The binder covers a surface of a Nudix hydrolase domain-containing protein from the Patescibacteria group, spanning exposed strands, neighbouring loops and the C-terminal helix.

Target: MNHKNQGINQNDGVALGIVLSVQTGKIILVKNIQHKDPKWRIPGGTIKTENNELPMNAFVREVGEETGIQLDQNSVVFLMRILSRNKNPHYYHVFGGFVDDFSNLNTGPTKEEDSDAVLIAHEFTIDEVTPKIMLHPHFIMLREGLKKIHSL

Starting binder, a 93-residue minibinder: QEEEESIDLDDIETENDEKQKKRMRKAFKHALKKYLLKLMKESKLEDISPDELEELYEKEPKAAIKKLKKQYSKWYKKYANVNDDEDDDDDDF

Predicted structure:
């Protein structure tokens, strides 16, 4: 296992994950259209640790804010935690969130409250997802998370 | 949670595979049961027997899981070797 993460607060960082329709097998990705050459990413965001927010609750909140999808906590599962190695190391907490369908998907644009980000959300069949359309770390997290989901 | 972050696969932490599989199956079935309840409600549950209902709850999760395994196994094999060592290079495959 990855023991290099000792000493970092395990509840800090980013909560994000794979929102998957159990009916169709499609997933949801989001994109910040304010970026130059924007790429798709899995939905999620910063955990509000100052409010004692747990990573799972942050994932559910961020999915709701970014996609309009209301995840049921009984249909959310922790998949993995990863230490990011950028200039400010922090954890990625990666979840799977299962939902019946995406009829309530809010495709946006959605303006985030505390930034200039403007998000769009889209459902994808897995065959539409390639490394070139995604932020690379998010593609890796998606692949590894789907590997775990595939092992059902 | 933006670009420029890199991931080392050796940094991945997870729980025991069997415990995680149990939790995933439970979470998946919970979502699927909500879908099945919607279908039954829309169809006005006319004369469905207890045995038919039980068969539906067993058959639909198995079929959904089987479909997912086929989709992702093919896709995963295609991209299993994409790694973080390629972040600076143009992929031409």
């Amino acid at each position: 296992m990855n023991h290099k993460n000792q000493g970092i607060n395990q509840n800090d960082g980013v909560a994000l994950g794979i929102v998957l329709s159990v009916q169709t097998g499609k997933i949801i990705l989001v994109k910040n259209i304010q970026h130059k050459d924007p790429k798709w990413r899995i939905p999620g965001g910063t955990i509000k640790t100052e409010n004692n927010e747990l990573p799972m609750n942050a994932f559910v909140r961020e999915v709701g804010e970014e996609t309009g999808i209301q995840l049921d906590q009984n249909s959310v599962v922790f998949l993995m935690r990863i230490l990011s190695r950028n200039k400010n190391p922090h954890y990625y907490h990666v979840f799977g969130g299962f939902v019946d369908d995406f009829s309530n998907l809010n495709t946006g644009p959605t303006k985030e409250e505390d930034s200039d980000a403007v998000l769009i959300a889209h459902e994808f069949t897995i065959d539409e997802v390639t490394p070139k359309i995604m932020l690379h770390p998010h593609f890796i997290m998606l692949r590894e998370g789907l590997k775990k989901i595939h092992s059902l | 949670q933006e670009e420029e972050e890199s991931i080392d696969l050796d940094d991945i932490e997870t729980e025991n595979d069997e415990k995680q599989k149990k939790r995933m199956r439970k979470a998946f079935k919970h979502a699927l049961k909500k879908y099945l309840l919607k279908l039954m409600k829309e169809s006005k549950l006319e004369d469905i027997s207890p045995d038919e209902l039980e068969e539906l709850y067993e058959k639909e999760p198995k079929a959904a899981i089987k479909k997912l395994k086929k989709q992702y196994s093919k896709w995963y094999k295609k991209y299993a070797n994409v790694n973080d060592d390629e972040d600076d290079d143009d992929d031409d495959f």

The binder's N-terminal loop runs along the target strand around R81, helix 1 crosses target V22 and F98, and helix 2 lies against target L146 and H150. All structures and binding effects here are computed estimates that only experiments could confirm. Each variant mutates the reference, the best binder so far.

## Variant 1

Problem: What follows from D11→M in the N-terminal loop and L68→S in helix 2?

Solution: Predicted binding stays about the same. M11 gives up a salt bridge to target R85, while S68 trades nonpolar contact with target L20 for a hydrogen bond to target H150. Losses and gains may cancel. The starting binder remains the reference.

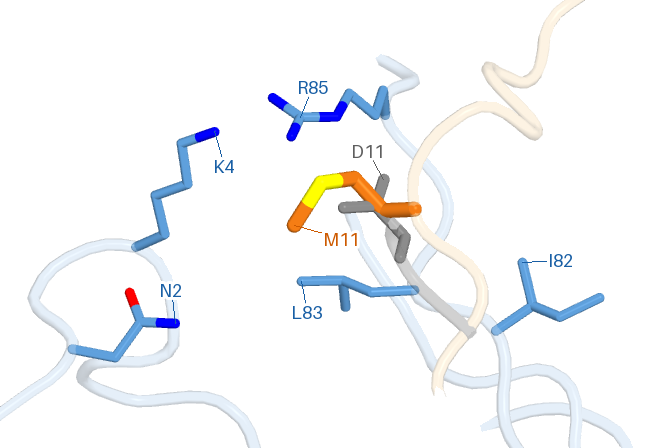
D11→M near target I82, L83 and R85, with the old side chain gray, the new one orange and target residues blue. The close-ups each come from a single predicted structure, whose polar contacts are dashed; only those that persist from model to model count as bonds in the text.

## Variant 2

Problem: Does shortening two loop isoleucines, I7→V and I12→V, matter?

Solution: The pair leaves predicted binding essentially unchanged and is not kept. V7 holds target I82 and M141, exchanging P137 for Y92 and I140, and V12 still meets target M80 and I82. Smaller nonpolar side chains apparently suffice.

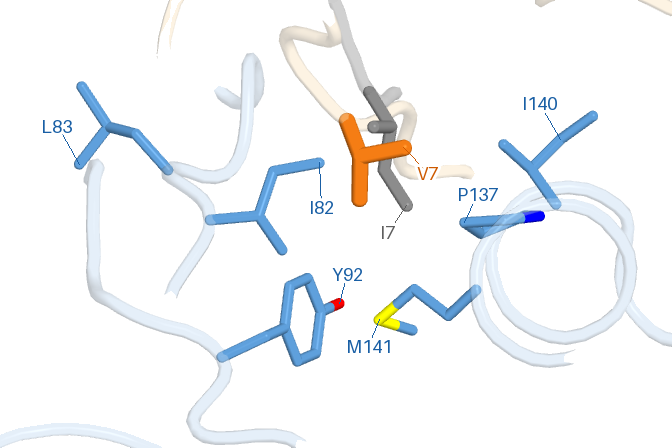
I7→V among target I82, Y92, I140 and M141.

## Variant 3

Problem: How does the binder fare with S6→E in the loop, K21→R in helix 1 and Y72→I in helix 2?

Solution: This combination is predicted to improve binding greatly and becomes the reference. R21 adds a hydrogen bond to the backbone of target S151 and reaches target L152. I72 loses tyrosine's contacts with target L20, G25 and I126, but keeps L146 and H150 and gains I149. E6, like serine, only grazes the target. A closer fit around the target's C-terminal helix may be responsible, though no mutation is isolated.

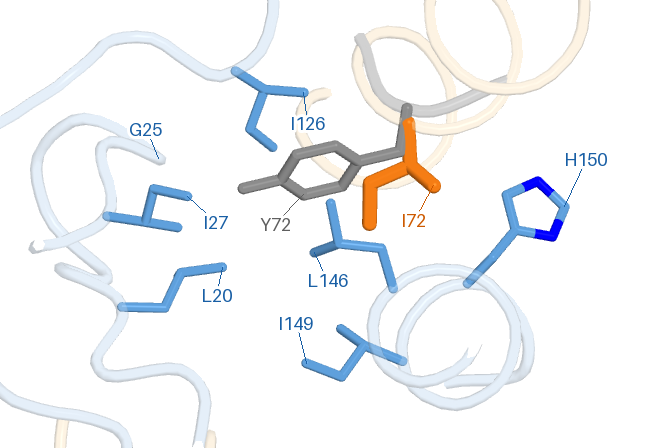
Y72→I beside target L146, I149 and H150.

## Variant 4

Problem: What do E5→A, I7→T and D11→G do to the N-terminal loop?

Solution: Predicted binding hardly moves, so the reference stands. None of the new residues holds the target: position 5 loses its hydrogen bond to target Y92, and position 7 leaves target I82, P137 and M141. New backbone hydrogen bonds from binder residues 82 to 84 may compensate.

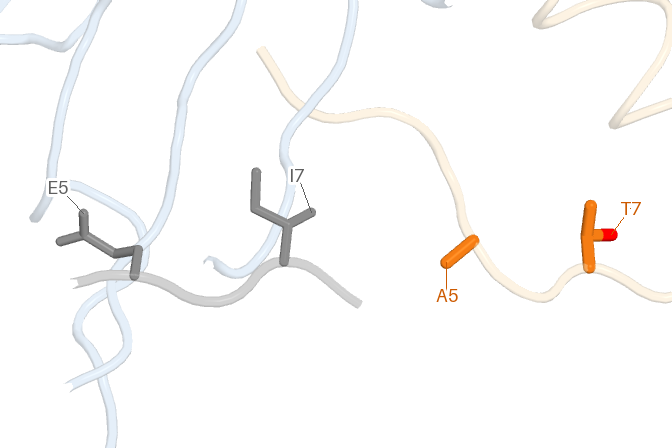
E5→A and I7→T, with the old binder laid onto the new pose and no target residue close enough to draw.

## Variant 5

Problem: What comes of I12→L and E15→V in the loop, with Y35→T in helix 1?

Solution: No clear change in binding is predicted, and the mutations are dropped. L12 leaves target M80 and I82, and V15 loses a marginal contact. T35 lacks the ring that rested against target Q23 and D100, but its hydroxyl preserves the hydrogen bond to Q23.

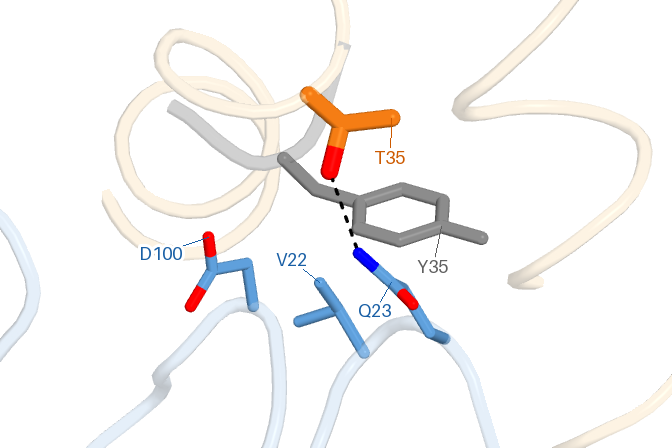
Y35→T near target V22, Q23 and D100.

## Variant 6

Problem: How do E2→P near the N-terminus and A27→G in helix 1 affect binding?

Solution: The prediction is level with the reference, which stays. Position 2 had little contact to lose. G27 lacks the methyl group that touched target S75 and F98 but retains the backbone hydrogen bond to S75, suggesting the methyl is dispensable.

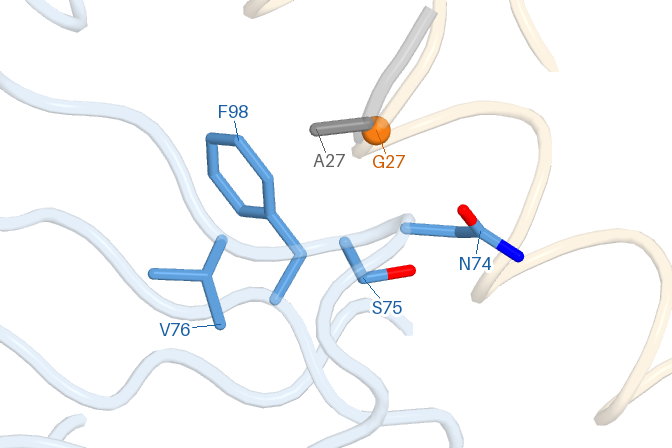
A27→G beside target S75 and F98.

## Variant 7

Problem: What happens with I7→M in the loop, R25→F in helix 1 and Y76→Q in helix 2?

Solution: Together they are predicted to impair binding severely and are discarded. F25 cannot make arginine's hydrogen bond to the backbone of target L152. Q76 loses the ring's contacts with target R143 and K147, while M7 exchanges target I82 for Y92. A looser grip on the target's C-terminal region is a plausible cause, but the blame cannot be divided.

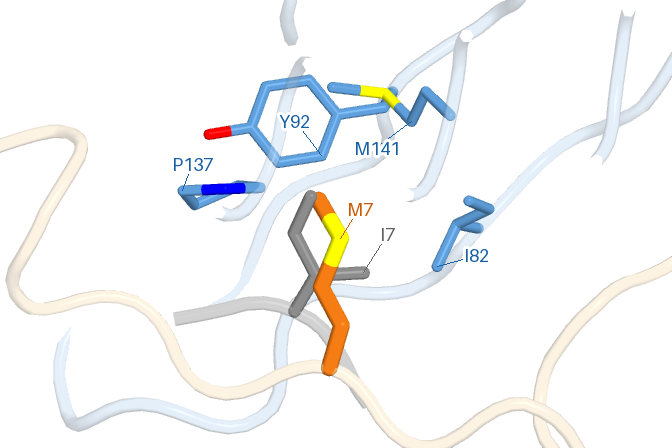
I7→M among target I82, Y92, P137 and M141.

## Variant 8

Problem: What is the effect of E6→R in the loop, R25→K in helix 1 and L68→R in helix 2?

Solution: The set is predicted to impair binding, so the reference holds. R6 gains a backbone hydrogen bond with target R85, and R68 leaves target L20 to bond with the backbone of target V22 and Q23. K25 keeps the positive charge yet loses the hydrogen bond to target L152. Both replacements of R25 lose this bond, which hints that arginine's reach matters, though neither is tested alone.

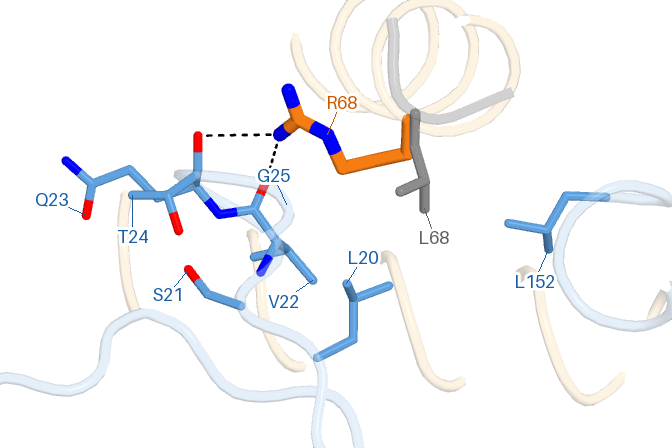
L68→R near target L20, V22, Q23 and G25.

## Variant 9

Problem: Where do M24→V in helix 1 and A64→K in helix 2 take the design?

Solution: They are predicted to improve binding, giving a new reference. V24 keeps target V77, I149 and L152, giving up K148 and gaining F98. K64 reaches the backbone of target Q23 with a hydrogen bond, where alanine made no lasting contact. A compact fit in the nonpolar patch, the added polar link, or both could explain the gain.

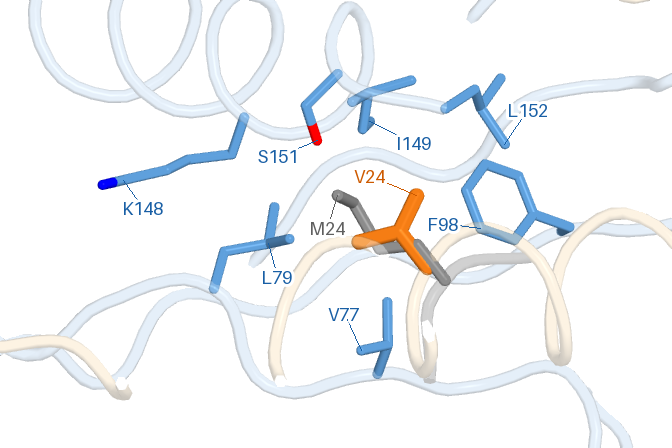
M24→V among target V77, F98, I149 and L152.

## Variant 10

Problem: Do E86→G and D87→E, both in helix 3, make a difference?

Solution: Predicted binding is much as before, and neither is retained. Both original residues lie clear of the target. G86 picks up a backbone hydrogen bond to target H136 while E87 stays free, so this acidic tail seems to contribute little.

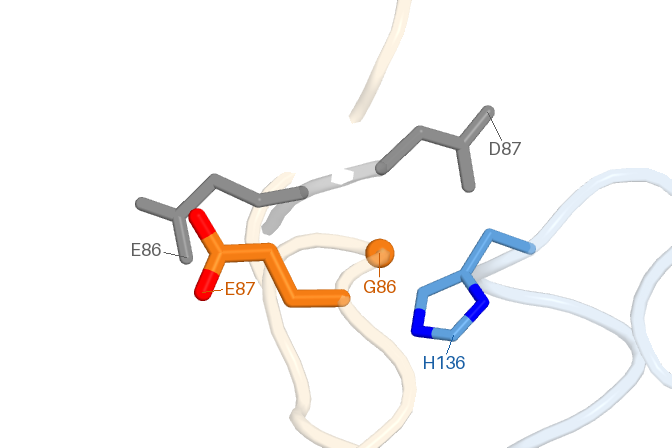
E86→G and D87→E near target H136, with the old binder laid onto the new pose.

## Variant 11

Problem: What if E86→G comes with E5→D near the N-terminus and V82→I after helix 2?

Solution: The effect on predicted binding is negligible, leaving the reference in place. The shorter D5 still hydrogen-bonds to target N86 and Y92, though no longer to S84. I82 loses valine's contacts with target P131, F139 and R143. G86 makes no lasting contact here, so its earlier bond looks unreliable.

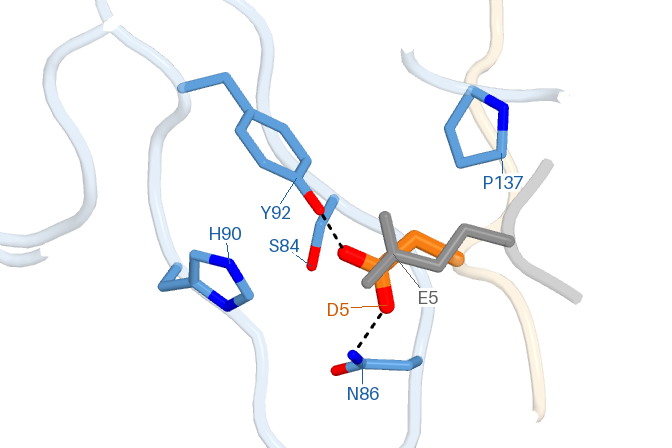
E5→D near target S84, N86, Y92 and P137.

## Variant 12

Problem: How does the binder respond to the loop mutations E13→D and V82→A?

Solution: Binding is predicted to hold steady, and the pair is set aside. D13 preserves both the salt bridge and the backbone hydrogen bond with target R81, so either acid seems to serve. A82 loses contact with the target, again suggesting that position 82 is peripheral.

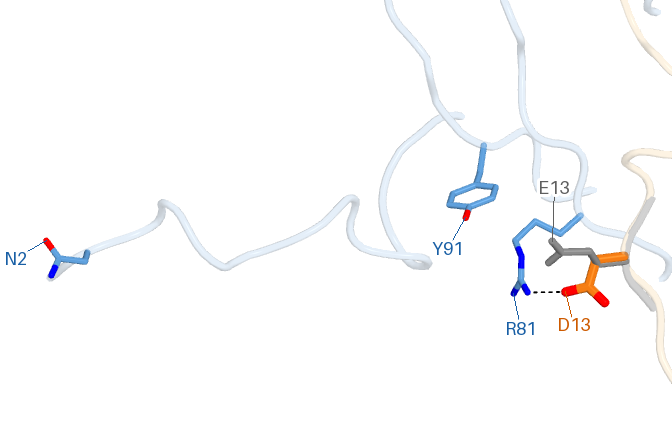
E13→D beside target R81.

## Variant 13

Problem: What results from Q1→E at the N-terminus, F28→Y in helix 1 and I72→K in helix 2?

Solution: These mutations are predicted to impair binding sharply and are not kept. K72 hydrogen-bonds to target H150 but abandons L146 and I149. Y28 retains target V22 and F98 but loses L152, and E1 loses only a fleeting contact. Placing a charge and a hydroxyl at nonpolar sites is probably costly, although their shares are unknown.

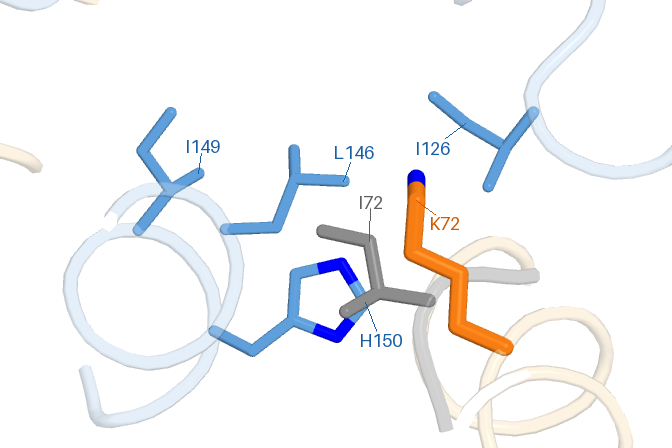
I72→K near target L146, I149 and H150.

## Variant 14

Problem: What do Q71→F in helix 2 and N81→D in the following loop bring?

Solution: The pair is predicted to impair binding and is dropped. Q71 only skims target G25, I126 and D127, and F71 finds no stable partner. D81 just brushes target R143. Elsewhere, binder Y35 loses target V22, but these small changes do not explain the result.

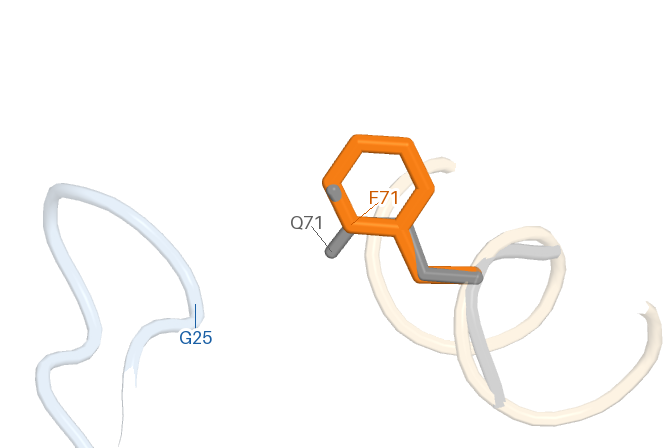
Q71→F near target G25.

## Variant 15

Problem: What about I7→L in the loop, Q20→M in helix 1 and Y76→L in helix 2?

Solution: This trio is predicted to improve binding and becomes the reference. L7 keeps target I82, P137 and I140, trading M141 for S84 and Y92, while binder E6 and D8 gain backbone hydrogen bonds with target R85 and L83. M20 replaces hydrogen bonds to the target backbone with nonpolar contact at L79, staying against target K148. L76 loses target R143 but, unlike glutamine, keeps K147. Better nonpolar fit and strand pairing may share the credit.

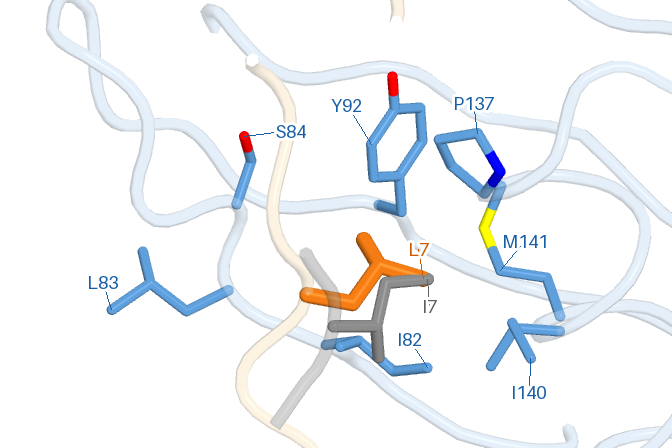
I7→L among target I82, S84, Y92, P137 and I140.

## Variant 16

Problem: Do Q1→D, E4→N and T14→S in the N-terminal loop shift the balance?

Solution: Predicted binding is about equal, so the reference remains. D1 and N4 make only glancing contact around target N86. S14 stays against target M80 and swaps a hydrogen bond to the backbone of target L79 for one to K148, apparently an even trade.

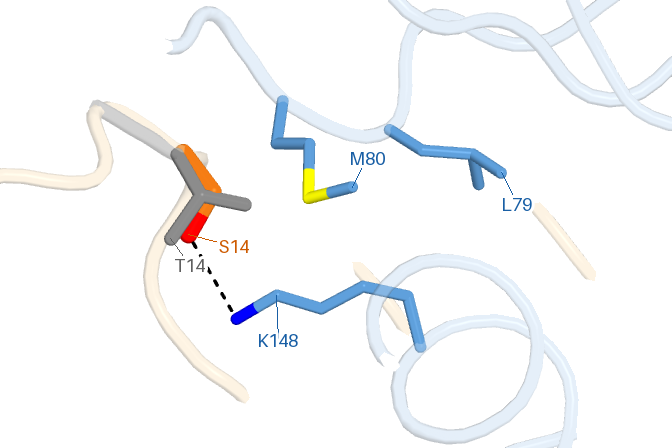
T14→S near target L79, M80 and K148.

## Variant 17

Problem: What do E4→N and T14→S do without the mutation at position 1?

Solution: Again, no real change in binding is predicted, and neither is kept. N4 lies free of the target, and S14 repeats its switch to target K148. Either small hydroxyl side chain seems acceptable at position 14.

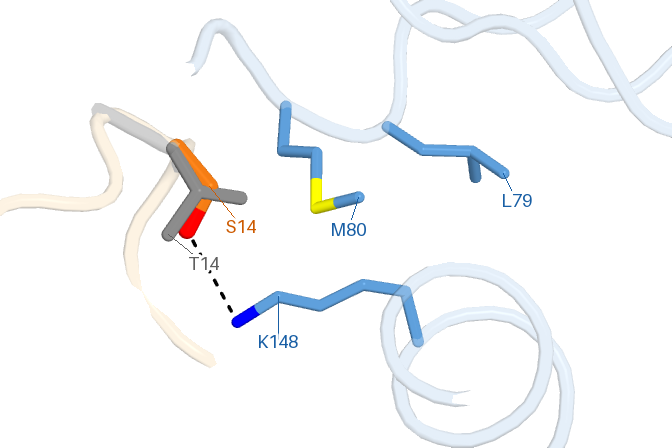
T14→S with target L79, M80 and K148.

## Variant 18

Problem: How does T14→S combine with V24→T in helix 1 and V82→I after helix 2?

Solution: Predicted binding stays comparable, and the reference is retained. S14 behaves as before, and position 82 is out of contact with either residue. T24 loses target V77 but keeps F98, I149 and L152, perhaps because threonine shares valine's branched shape.

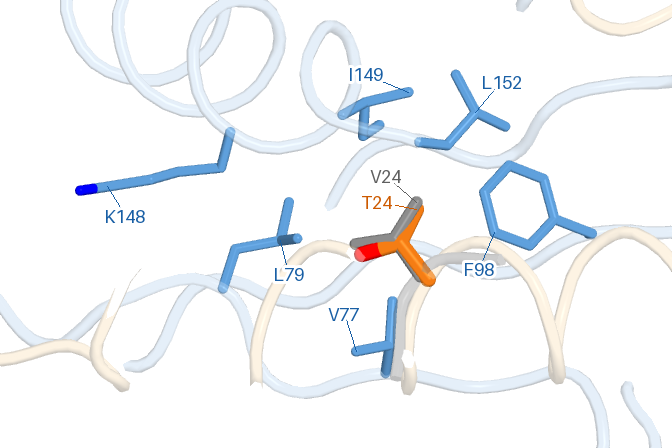
V24→T among target V77, F98, I149 and L152.

## What the target wants

The best design overall is variant 15, carrying S6→E, I7→L, Q20→M, K21→R, M24→V, A64→K, Y72→I and Y76→L. It is predicted to bind far better than the starting binder, with a confidently modelled interface.

Final binder: QEEEEELDLDDIETENDEKMRKRVRKAFKHALKKYLLKLMKESKLEDISPDELEELYEKEPKAKIKKLKKQISKWLKKYANVNDDEDDDDDDF

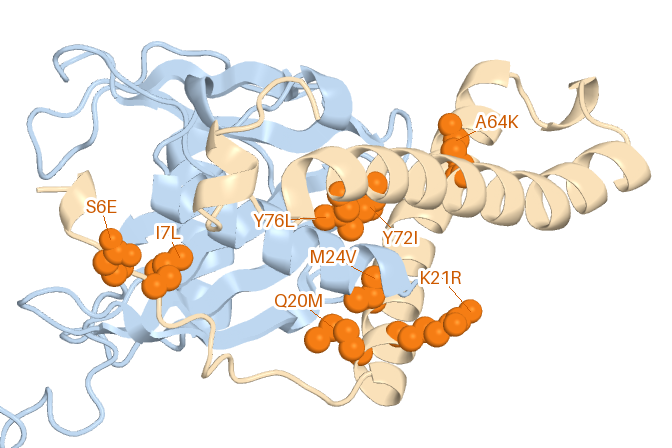
The final complex, with the target pale blue, the binder pale orange and side chains that differ from the start as orange spheres.

The predictions favor nonpolar side chains along the target's C-terminal helix and the adjoining sheet: binder M20 against target L79, compact V24 and aromatic F28 against target F98 and L152, I72 against target L146 and I149, and L76 against target K147. Binder W75 and Y79 cover target F139 and R143, though neither is varied.

Around this core, they favor long basic residues, with binder R21 and K64 reaching the target backbone and R25 retained. The loop suits leucine at position 7, backbone pairing with the target strand, and an acid at position 13 facing target R81. Binder positions 1, 2, 4, 82, 86 and 87 appear tolerant.

The predictions argue against replacing R25, against lysine at 72, tyrosine at 28 or glutamine at 76, and against pairing F71 with D81. Each warning comes from combined mutations, so it applies most firmly to the combinations tried.